Shaping a nanobody against 6-carboxy-5,6,7,8-tetrahydropterin synthase

The target was 6-carboxy-5,6,7,8-tetrahydropterin synthase from Actinomycetes, or possibly one domain of it. The site was a largely helical surface, bordered by loop residues, that mixed nonpolar and polar side chains.

Target sequence: MFEITKRFTIEAAHFLPLVPDQHPCANMHGHSYVVEVSVAGELDEYGWVMDFAEIGSVFEPIRTLLDHRLLNDVAGLENPTSEIMSQWIFESMRPNVPRLAWVKVSETATSSSTYRPG

Starting nanobody: QVQLQESGGGLVQAGGSLRLSCAASGHKYAFFNMGWFRQAPGKEREFVGAIGLPLDGTSYADSVKDRFTISRDNAKNTVYLEMNNLKPEDTAVYYCAASDYILINPDEAEKYDYWGQGTQVTVSS

In silico complex, binder last:
């Protein structure tokens, strides 16, 4: 059993509408998000779990929608915490990546949220 | 070549039900958005409803809300339109559409990349 990971970056703005008004995150601000996508399984005839280029191809529409955008304008991301983003991205990719194991969204170098089904 | 093929159209009496299917072929990945549009004679094509990833969220035109249901089978790249309590006003050619991208406004026909040939639905009084 192997697990492979591909990393992407998204530059986006957001605000958190449900926190108290005085919380800094209530104001619109930006992040350089790091999105890590993990696929698990046995090796195929090429010695791969999955071609990394295929992972990139499935992610590209997501990157195009989110990059350089206000995340709050995207359906399903009206409250765009890293937890909700990780789940949203996971569910967007799952139909095309059946062995998708988890998605991790990092807002900073020291903080992240990971979504696993189950 | 990507092809969308509708089926399930026909003649039905008012109050009846029909289920349309639209199967996609020639595309490597499941579509992010699939939708249904319709066009009655002498009228412009209008939005009926759409379904989109990630959570298969649905959107419907007000005129069909609560009567029509969209679902999909991503493994077969197929979208369904279950139509209940049909009215003569629902008579139209129904078109399936699909997009390679996640659509913010799924009711905008010009945003869909692929279209089927259409299937006739006729509702008699």
């Amino acid at each position: 059993m192997f697990e492979i990971t591909k990393r992407f970056t998204i530059e986006a703005a957001h605000f958190l509408p449900l926190v108290p008004d005085q919380h800094p995150c209530a104001n619109m601000h930006g992040h350089s998000y790091v999105v890590e996508v993990s696929v698990a399984g046995e090796l195929d005839e090429y010695g791969w779990v999955m071609d990394f280029a295929e992972i990139g191809s499935v992610f590209e529409p997501i990157r195009t929608l989110l990059d350089h955008r206000l995340l709050n304008d995207v359906a399903g991301l009206e409250n765009p915490t890293s937890e909700i983003m990780s789940q949203w991205i996971f569910e967007s990719m799952r139909p095309n990546v059946p062995r998708l194991a988890w998605v991790k969204v990092s807002e900073t170098a020291t903080s992240s949220s990971t979504y696993r089904p189950g | 070549q990507v092809q969308l093929q509708e089926s399930g159209g026909g003649l039905v009496q008012a109050g009846g039900s029909l289920r349309l299917s639209c199967a996609a072929s020639g595309h490597k990945y499941a579509f992010f958005n699939m939708g249904w549009f319709r066009q009655a004679p002498g009228k412009e094509r209008e939005f009926v409803g759409a379904i989109g990833l990630p959570l298969d969220g649905t959107s419907y035109a007000d005129s069909v809300k609560d009567r029509f249901t969209i679902s999909r089978d991503n493994a077969k790249n197929t979208v369904y339109l279950e139509m209940n309590n049909l009215k003569p006003e629902d008579t139209a050619v129904y078109y399936c559409a699909a997009s390679d991208y996640i659509l913010i406004n799924p009711d905008e026909a010009e945003k869909y990349d692929y279209w089927g040939q259409g299937t006739q639905v006729t509702v008699s009084s």

All structures and binding outcomes here were computer predictions, not measurements. Each variant was built on the best design so far, the baseline, and compared with it. Swapped residues belong to the binder, and the partners they touch belong to the target. Numbering runs sequentially along each chain and follows no antibody scheme.

The first variant was A30N/D56S, in the binding loops CDR1 and CDR2. The starting nanobody had no reliable placement, so the old residues had no assignable contacts. The variant was expected to bind more strongly and became the baseline. Asn30 hydrogen-bonded to Asn96 and the Pro95 backbone, while Ser56 lay against Ala75 and bonded to its backbone. Either small polar side chain may have helped fix an orientation.

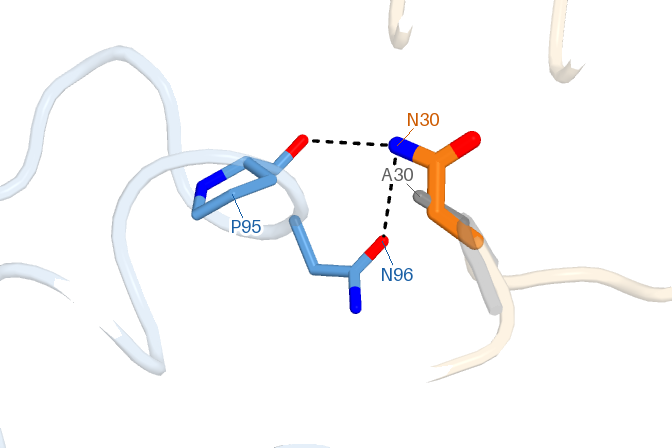
A30N beside target Pro95 and Asn96, with the old side chain gray, the new one orange and target residues blue. The close-ups each come from a single predicted structure, whose polar contacts are dashed; the discussion ignores those that don't recur across predictions.

F32Y/L53I changed Phe32, which rested on Pro61, and Leu53, which rested on Trp88 and Ser92. The prediction was an improvement, and both swaps were kept. Tyr32 stayed on Pro61, reached Ser92 and hydrogen-bonded to the Val58 backbone. Ile53 kept the same partners, while Ser56 lost its bond to Ala75. The tyrosine hydroxyl plausibly added a polar anchor without sacrificing ring packing.

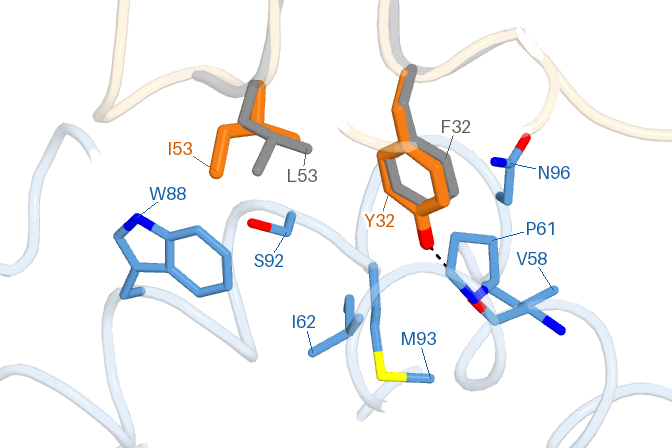
F32Y/L53I among target Val58, Pro61, Trp88 and Ser92.

N30L/F31P replaced Asn30, hydrogen-bonded to Asn96, and Phe31, which had no lasting contact. Against the baseline, it ranked lower for predicted binding. Leu30 retained only the main-chain bond, and Pro31 found no partner. The binder's Lys28 met target Glu54, but Ile104 left Arg69. Losing the asparagine amide was one possible cost.

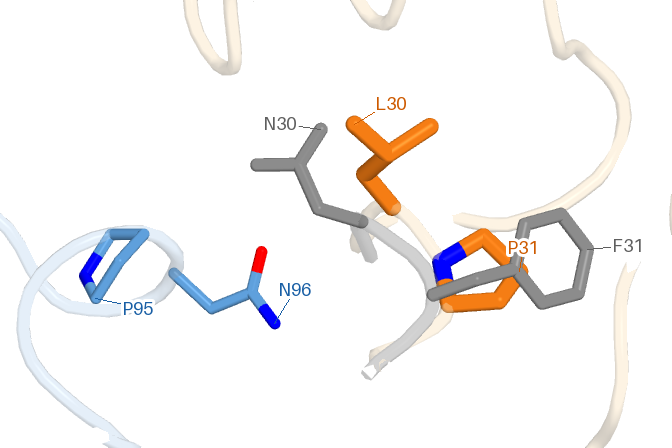
N30L/F31P near target Pro95 and Asn96.

Y29K/Y101F altered Tyr29, which lay against Ser57, Val58 and Asn96, and Tyr101 in CDR3, which had no steady partner. Introducing the pair sharply decreased predicted affinity, and no dependable placement remained. A flexible, charged lysine was probably a poor substitute for a packed ring.

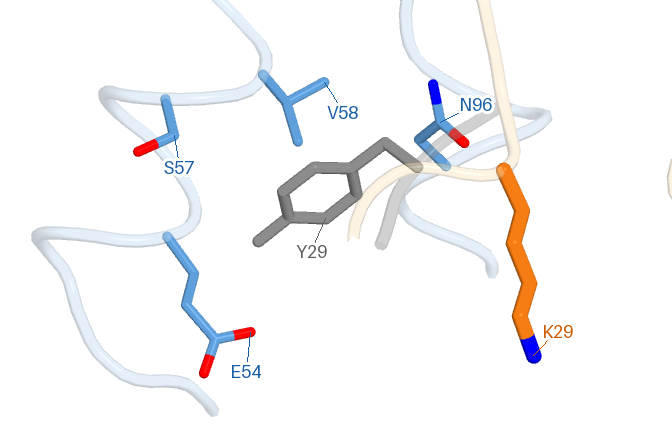
Y29K overlaid on the baseline's pose, near target Glu54, Ser57, Val58 and Asn96.

In P54N/I104L, the outgoing proline touched Glu91, and the isoleucine touched Leu65 and Arg69. Stronger binding was predicted, making this the baseline. Asn54 kept Glu91 and added packing and a hydrogen bond with Ser92, while Leu104 extended its coverage to Asp73 and Val74. Ile53 shifted from Trp88 to Pro95, and smaller losses occurred at Tyr32 and Leu55. The new polar bond and leucine's different branching could each have helped.

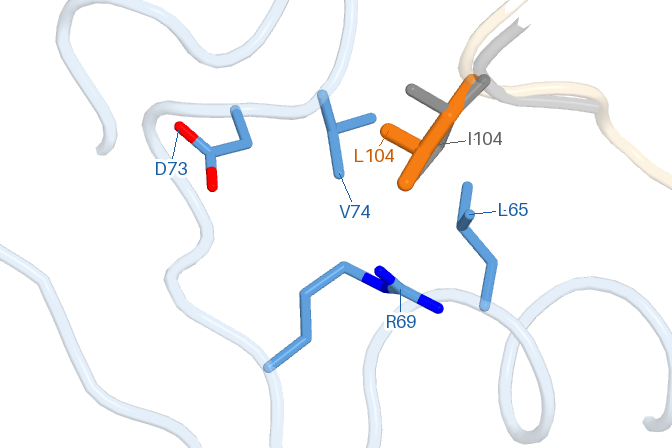
I104L with target Leu65, Arg69, Asp73 and Val74.

N33D/D100L/Y101E involved peripheral residues, of which only Asp100 even grazed the target, at Pro61. The computed result was an improvement, and all three swaps were carried forward. Asp33 made no steady contact, Leu100 brushed Pro61, and Glu101 brushed Pro61 and Thr64. Such faint contacts did not explain the gain.

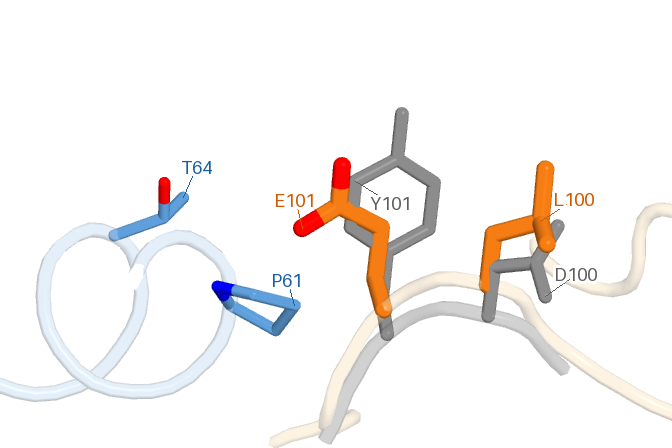
D100L/Y101E near target Pro61 and Thr64.

K28F/Y32T/N54H replaced Lys28, now salt-bridged to target Glu54, Tyr32, engaged with Val58, Pro61 and Ser92, and the binder's Asn54, which met Glu91 and Ser92. It ranked far below the baseline in predicted binding and could not be placed with confidence. With a charge, a ring and an amide changed together, no single cause could be assigned.

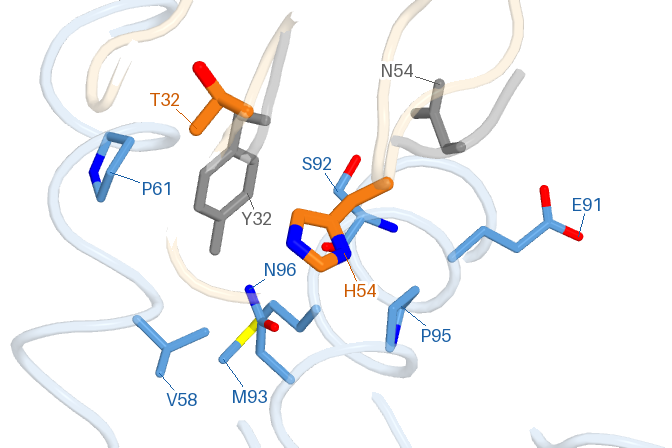
Y32T/N54H overlaid on the baseline's pose, near target Val58, Pro61, Glu91 and Ser92.

F31P/L100W exchanged Phe31, still without a steady partner, and Leu100, which skimmed Pro61. The pair increased predicted affinity and entered the baseline. Pro31 stayed clear of the target and Trp100 only skimmed Pro61, although Leu104 picked up Arg69 again. Any benefit may have come through loop shape. The acceptance of proline here also pointed to N30L as the likelier liability in N30L/F31P.

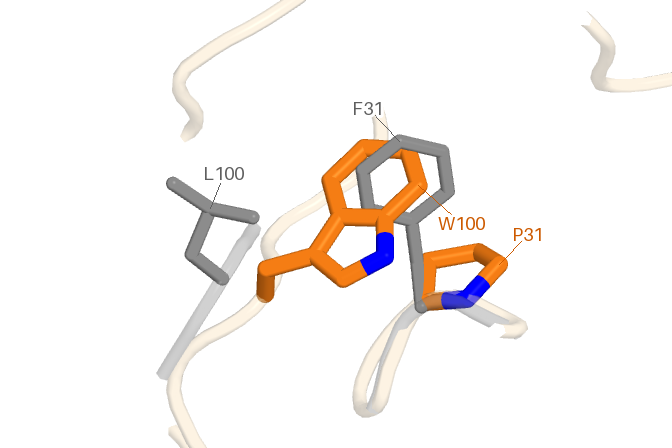
F31P/L100W, with no target residue close enough to draw.

Y29V/Y32L substituted the tyrosine on Val58 and Asn96 and the one that lay on Pro61 and bonded to the Val58 backbone. Much weaker binding was expected. Val29 reached only Asn96 and Leu32 only Pro61. The Lys28 salt bridge disappeared, as did packing of Ile102 on Pro61 and Leu104 on Arg69. Smaller aliphatic side chains apparently could not hold Val58, loosening the wider interface.

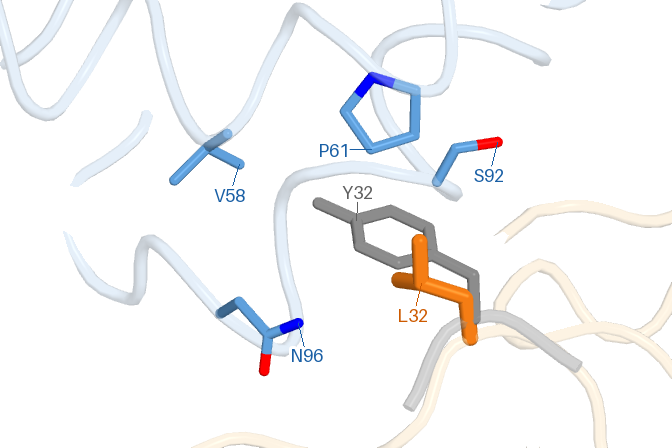
Y32L with target Val58, Pro61, Ser92 and Asn96.

Y32W/S56G changed the same Tyr32 along with Ser56, now only brushing Trp88. The prediction was a large regression. Trp32 touched Val58, Pro61, Ile62 and Ser92 but lacked the backbone hydrogen bond. Gly56 had no steady partner, and Leu104 lost Arg69. Broader packing seemingly could not make up for the missing hydroxyl, the added flexibility of glycine, or both.

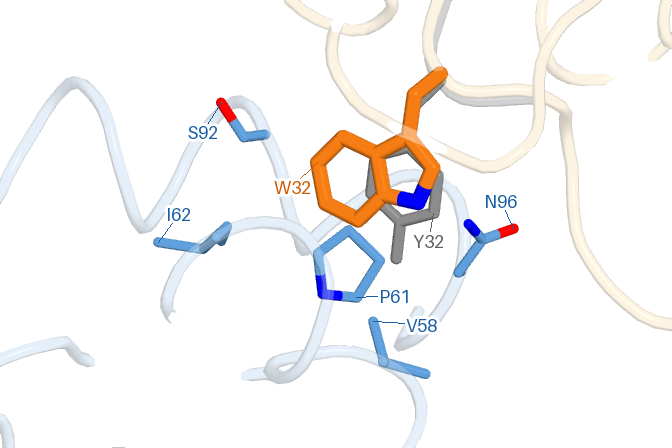
Y32W among target Val58, Pro61, Ile62 and Ser92.

N54Q/L104H altered the asparagine beside Glu91 and Ser92, and the leucine spanning Leu65, Arg69, Asp73 and Val74. It ranked below the baseline for computed binding. Gln54 kept its predecessor's contacts and added packing and a bond to the backbone at Trp88. His104 hydrogen-bonded to Arg69 but gave up Asp73 and Val74. The lost nonpolar coverage may have outweighed the extra bonds.

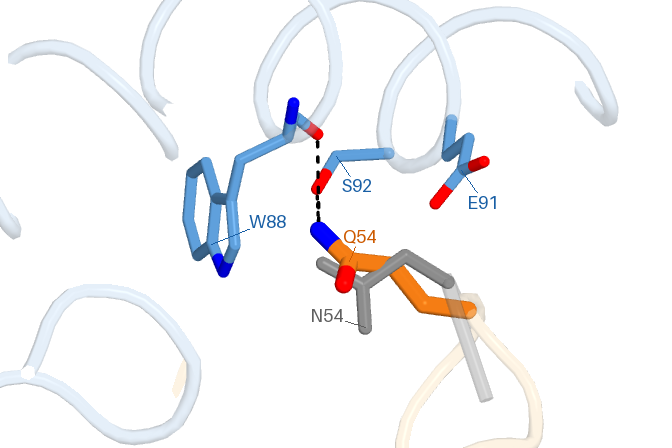
N54Q with target Trp88, Glu91 and Ser92.

N30L/N54P replaced Asn30, by now bonded to Asn96 only through its main chain, and Asn54, which lay on Glu91 and bonded to Ser92. These swaps greatly decreased predicted affinity. Leu30 kept the main-chain bond and leaned on Pro95 and Asn96, while Pro54 touched only Glu91. Ile53 slid from Pro95 to Trp88, and Leu104 lost Asp73. Proline could not supply the bond to Ser92, a likely part of the cost.

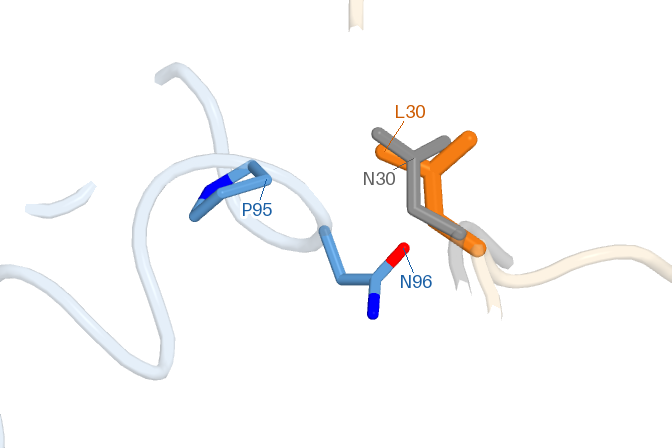
N30L beside target Pro95 and Asn96.

Y29L/I53V changed Tyr29, on Val58 and Asn96, and Ile53, on Ser92 and Pro95. The variant was expected to bind far more weakly, and it had no trustworthy placement. Shrinking both side chains may have left too little surface to seat the loops.

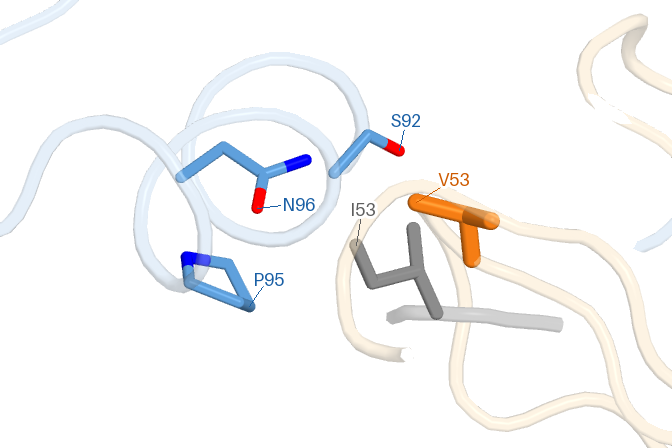
I53V overlaid on the baseline's pose, near target Ser92, Pro95 and Asn96.

Y29S/I53F began from those same residues and contacts. The modelled outcome was a steep regression. Ser29 touched only Asn96, whereas Phe53 added Asn96 to its partners. Asn54 moved from Glu91 to Trp88, the Lys28 salt bridge broke, and Leu104 lost Asp73. The larger ring at 53 may have displaced its neighbor without compensating for the lost tyrosine.

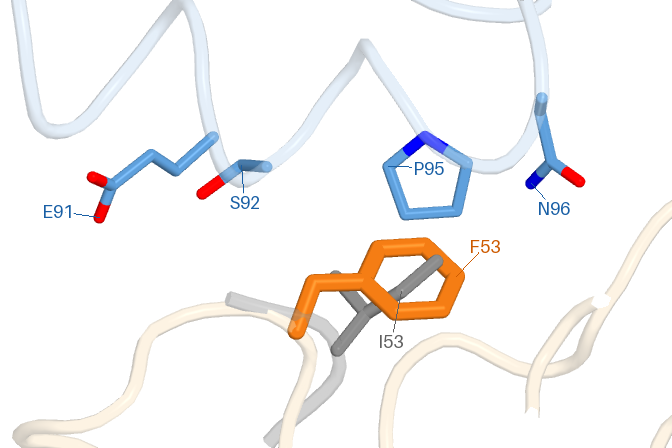
I53F among target Glu91, Ser92, Pro95 and Asn96.

Y29E/N30Y exchanged Tyr29, on Val58 and Asn96, and its neighbor, bonded by its backbone to Asn96. Predicted binding ranked far below the baseline. Glu29 lost Val58, while Tyr30 kept the backbone bond and rested on Pro95. A carboxylate probably suited neither Val58 nor nearby target Glu54, and a ring one position along was no apparent remedy.

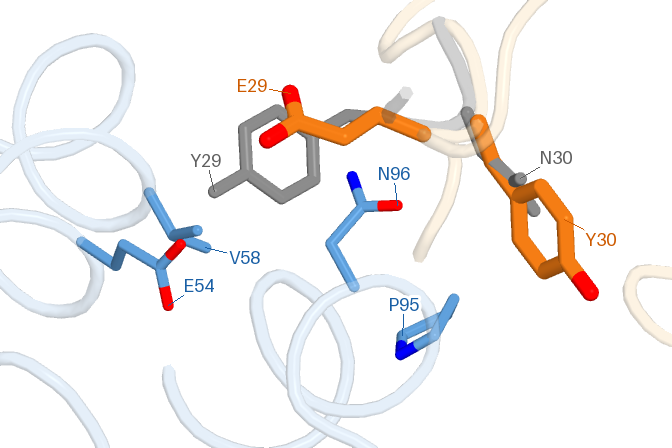
Y29E/N30Y with target Glu54, Val58, Pro95 and Asn96.

Y32W/S56A revisited Tyr32, on Val58 and Pro61, and Ser56, at the edge of Trp88. Introducing it lowered predicted affinity. Trp32 again packed broadly without the hydrogen bond, Ala56 had no steady partner, and Leu104 lost Arg69, Asp73 and Val74. The drop was smaller than with Y32W/S56G, suggesting that glycine at 56 carried its own cost.

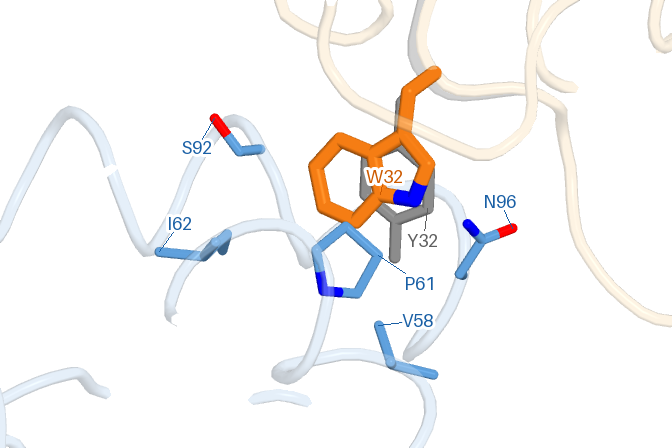
Y32W beside target Val58, Pro61, Ile62 and Ser92.

Y29S/L104H replaced the tyrosine on Val58 and Asn96 and the leucine stretching from Leu65 to the neighboring loop. Far weaker binding was predicted. Ser29 retained only Asn96 and His104 only Leu65, so the interface had probably been weakened at both ends.

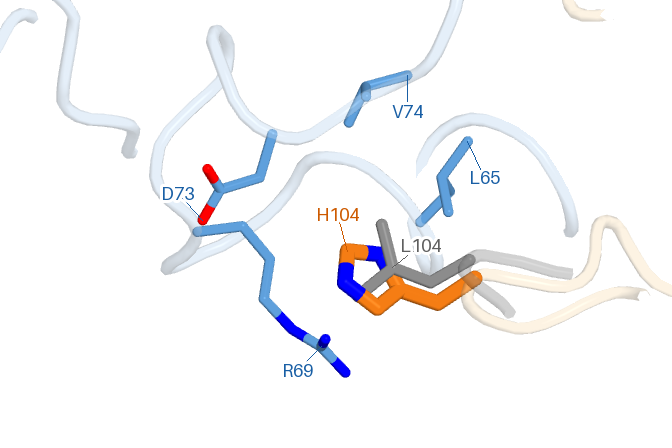
L104H with target Leu65, Arg69, Asp73 and Val74.

Y29H/I53V again changed Tyr29, on Val58 and Asn96, and Ile53, on Ser92 and Pro95. The prediction was a marked regression. Both new residues kept the old partners, so the contacts did not explain the loss. Unlike Y29L/I53V, this variant held a placement, hinting that a ring at 29 helped seat the loop.

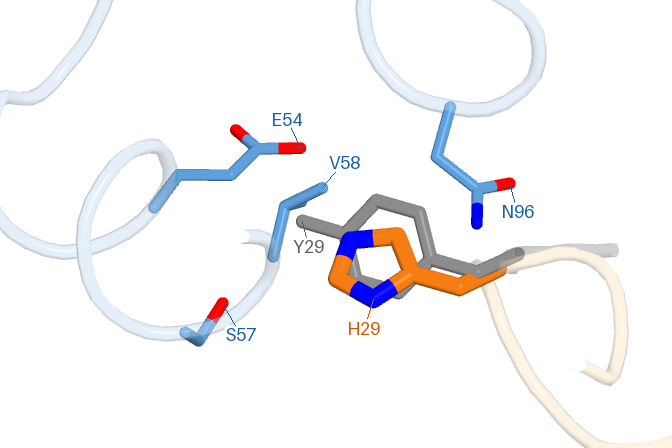
Y29H with target Glu54, Ser57, Val58 and Asn96.

The best design was the baseline reached with F31P/L100W, carrying A30N/F31P/F32Y/N33D/L53I/P54N/D56S/D100W/Y101E/I104L relative to the start. It had a confidently modelled interface and far better predicted binding than the starting nanobody.

Its sequence: QVQLQESGGGLVQAGGSLRLSCAASGHKYNPYDMGWFRQAPGKEREFVGAIGINLSGTSYADSVKDRFTISRDNAKNTVYLEMNNLKPEDTAVYYCAASWEILLNPDEAEKYDYWGQGTQVTVSS

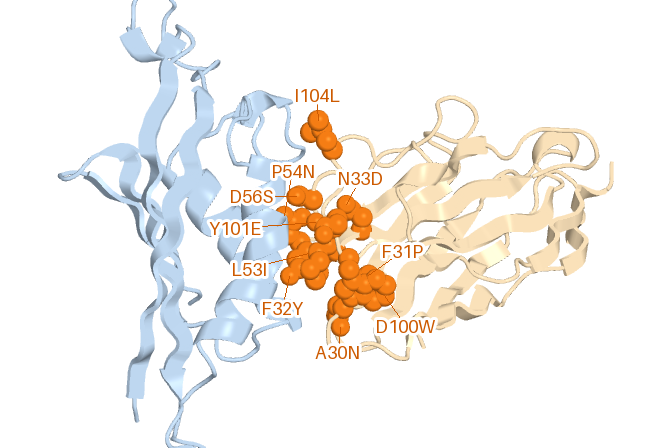
The final complex, with the target pale blue, the binder pale orange and side chains that differ from the start as orange spheres.

The predictions favored tyrosine at 29 against Val58 and Asn96, and tyrosine at 32 to cover Pro61 and bond to the Val58 backbone. Beside them, Lys28 paired with target Glu54 and Asn30 bonded to Asn96 through its main chain. CDR2 was best served by a branched isoleucine at 53 on Ser92 and Pro95 and an asparagine at 54 bonding to Ser92, with framework Asn74 also resting on Pro95. CDR3 supplied aliphatic packing, with Ile102 on Pro61, Ile62 and Leu65, and Leu104 across Leu65, Arg69, Asp73 and Val74.

The predictions disfavored replacing either tyrosine, as well as leucine at 30, valine or phenylalanine at 53, glycine at 56 and histidine at 104, though swaps came in groups and individual blame remained largely an inference. Extra contacts alone were no guide: the favored designs combined well-placed hydrogen bonds with packing maintained across all three loops.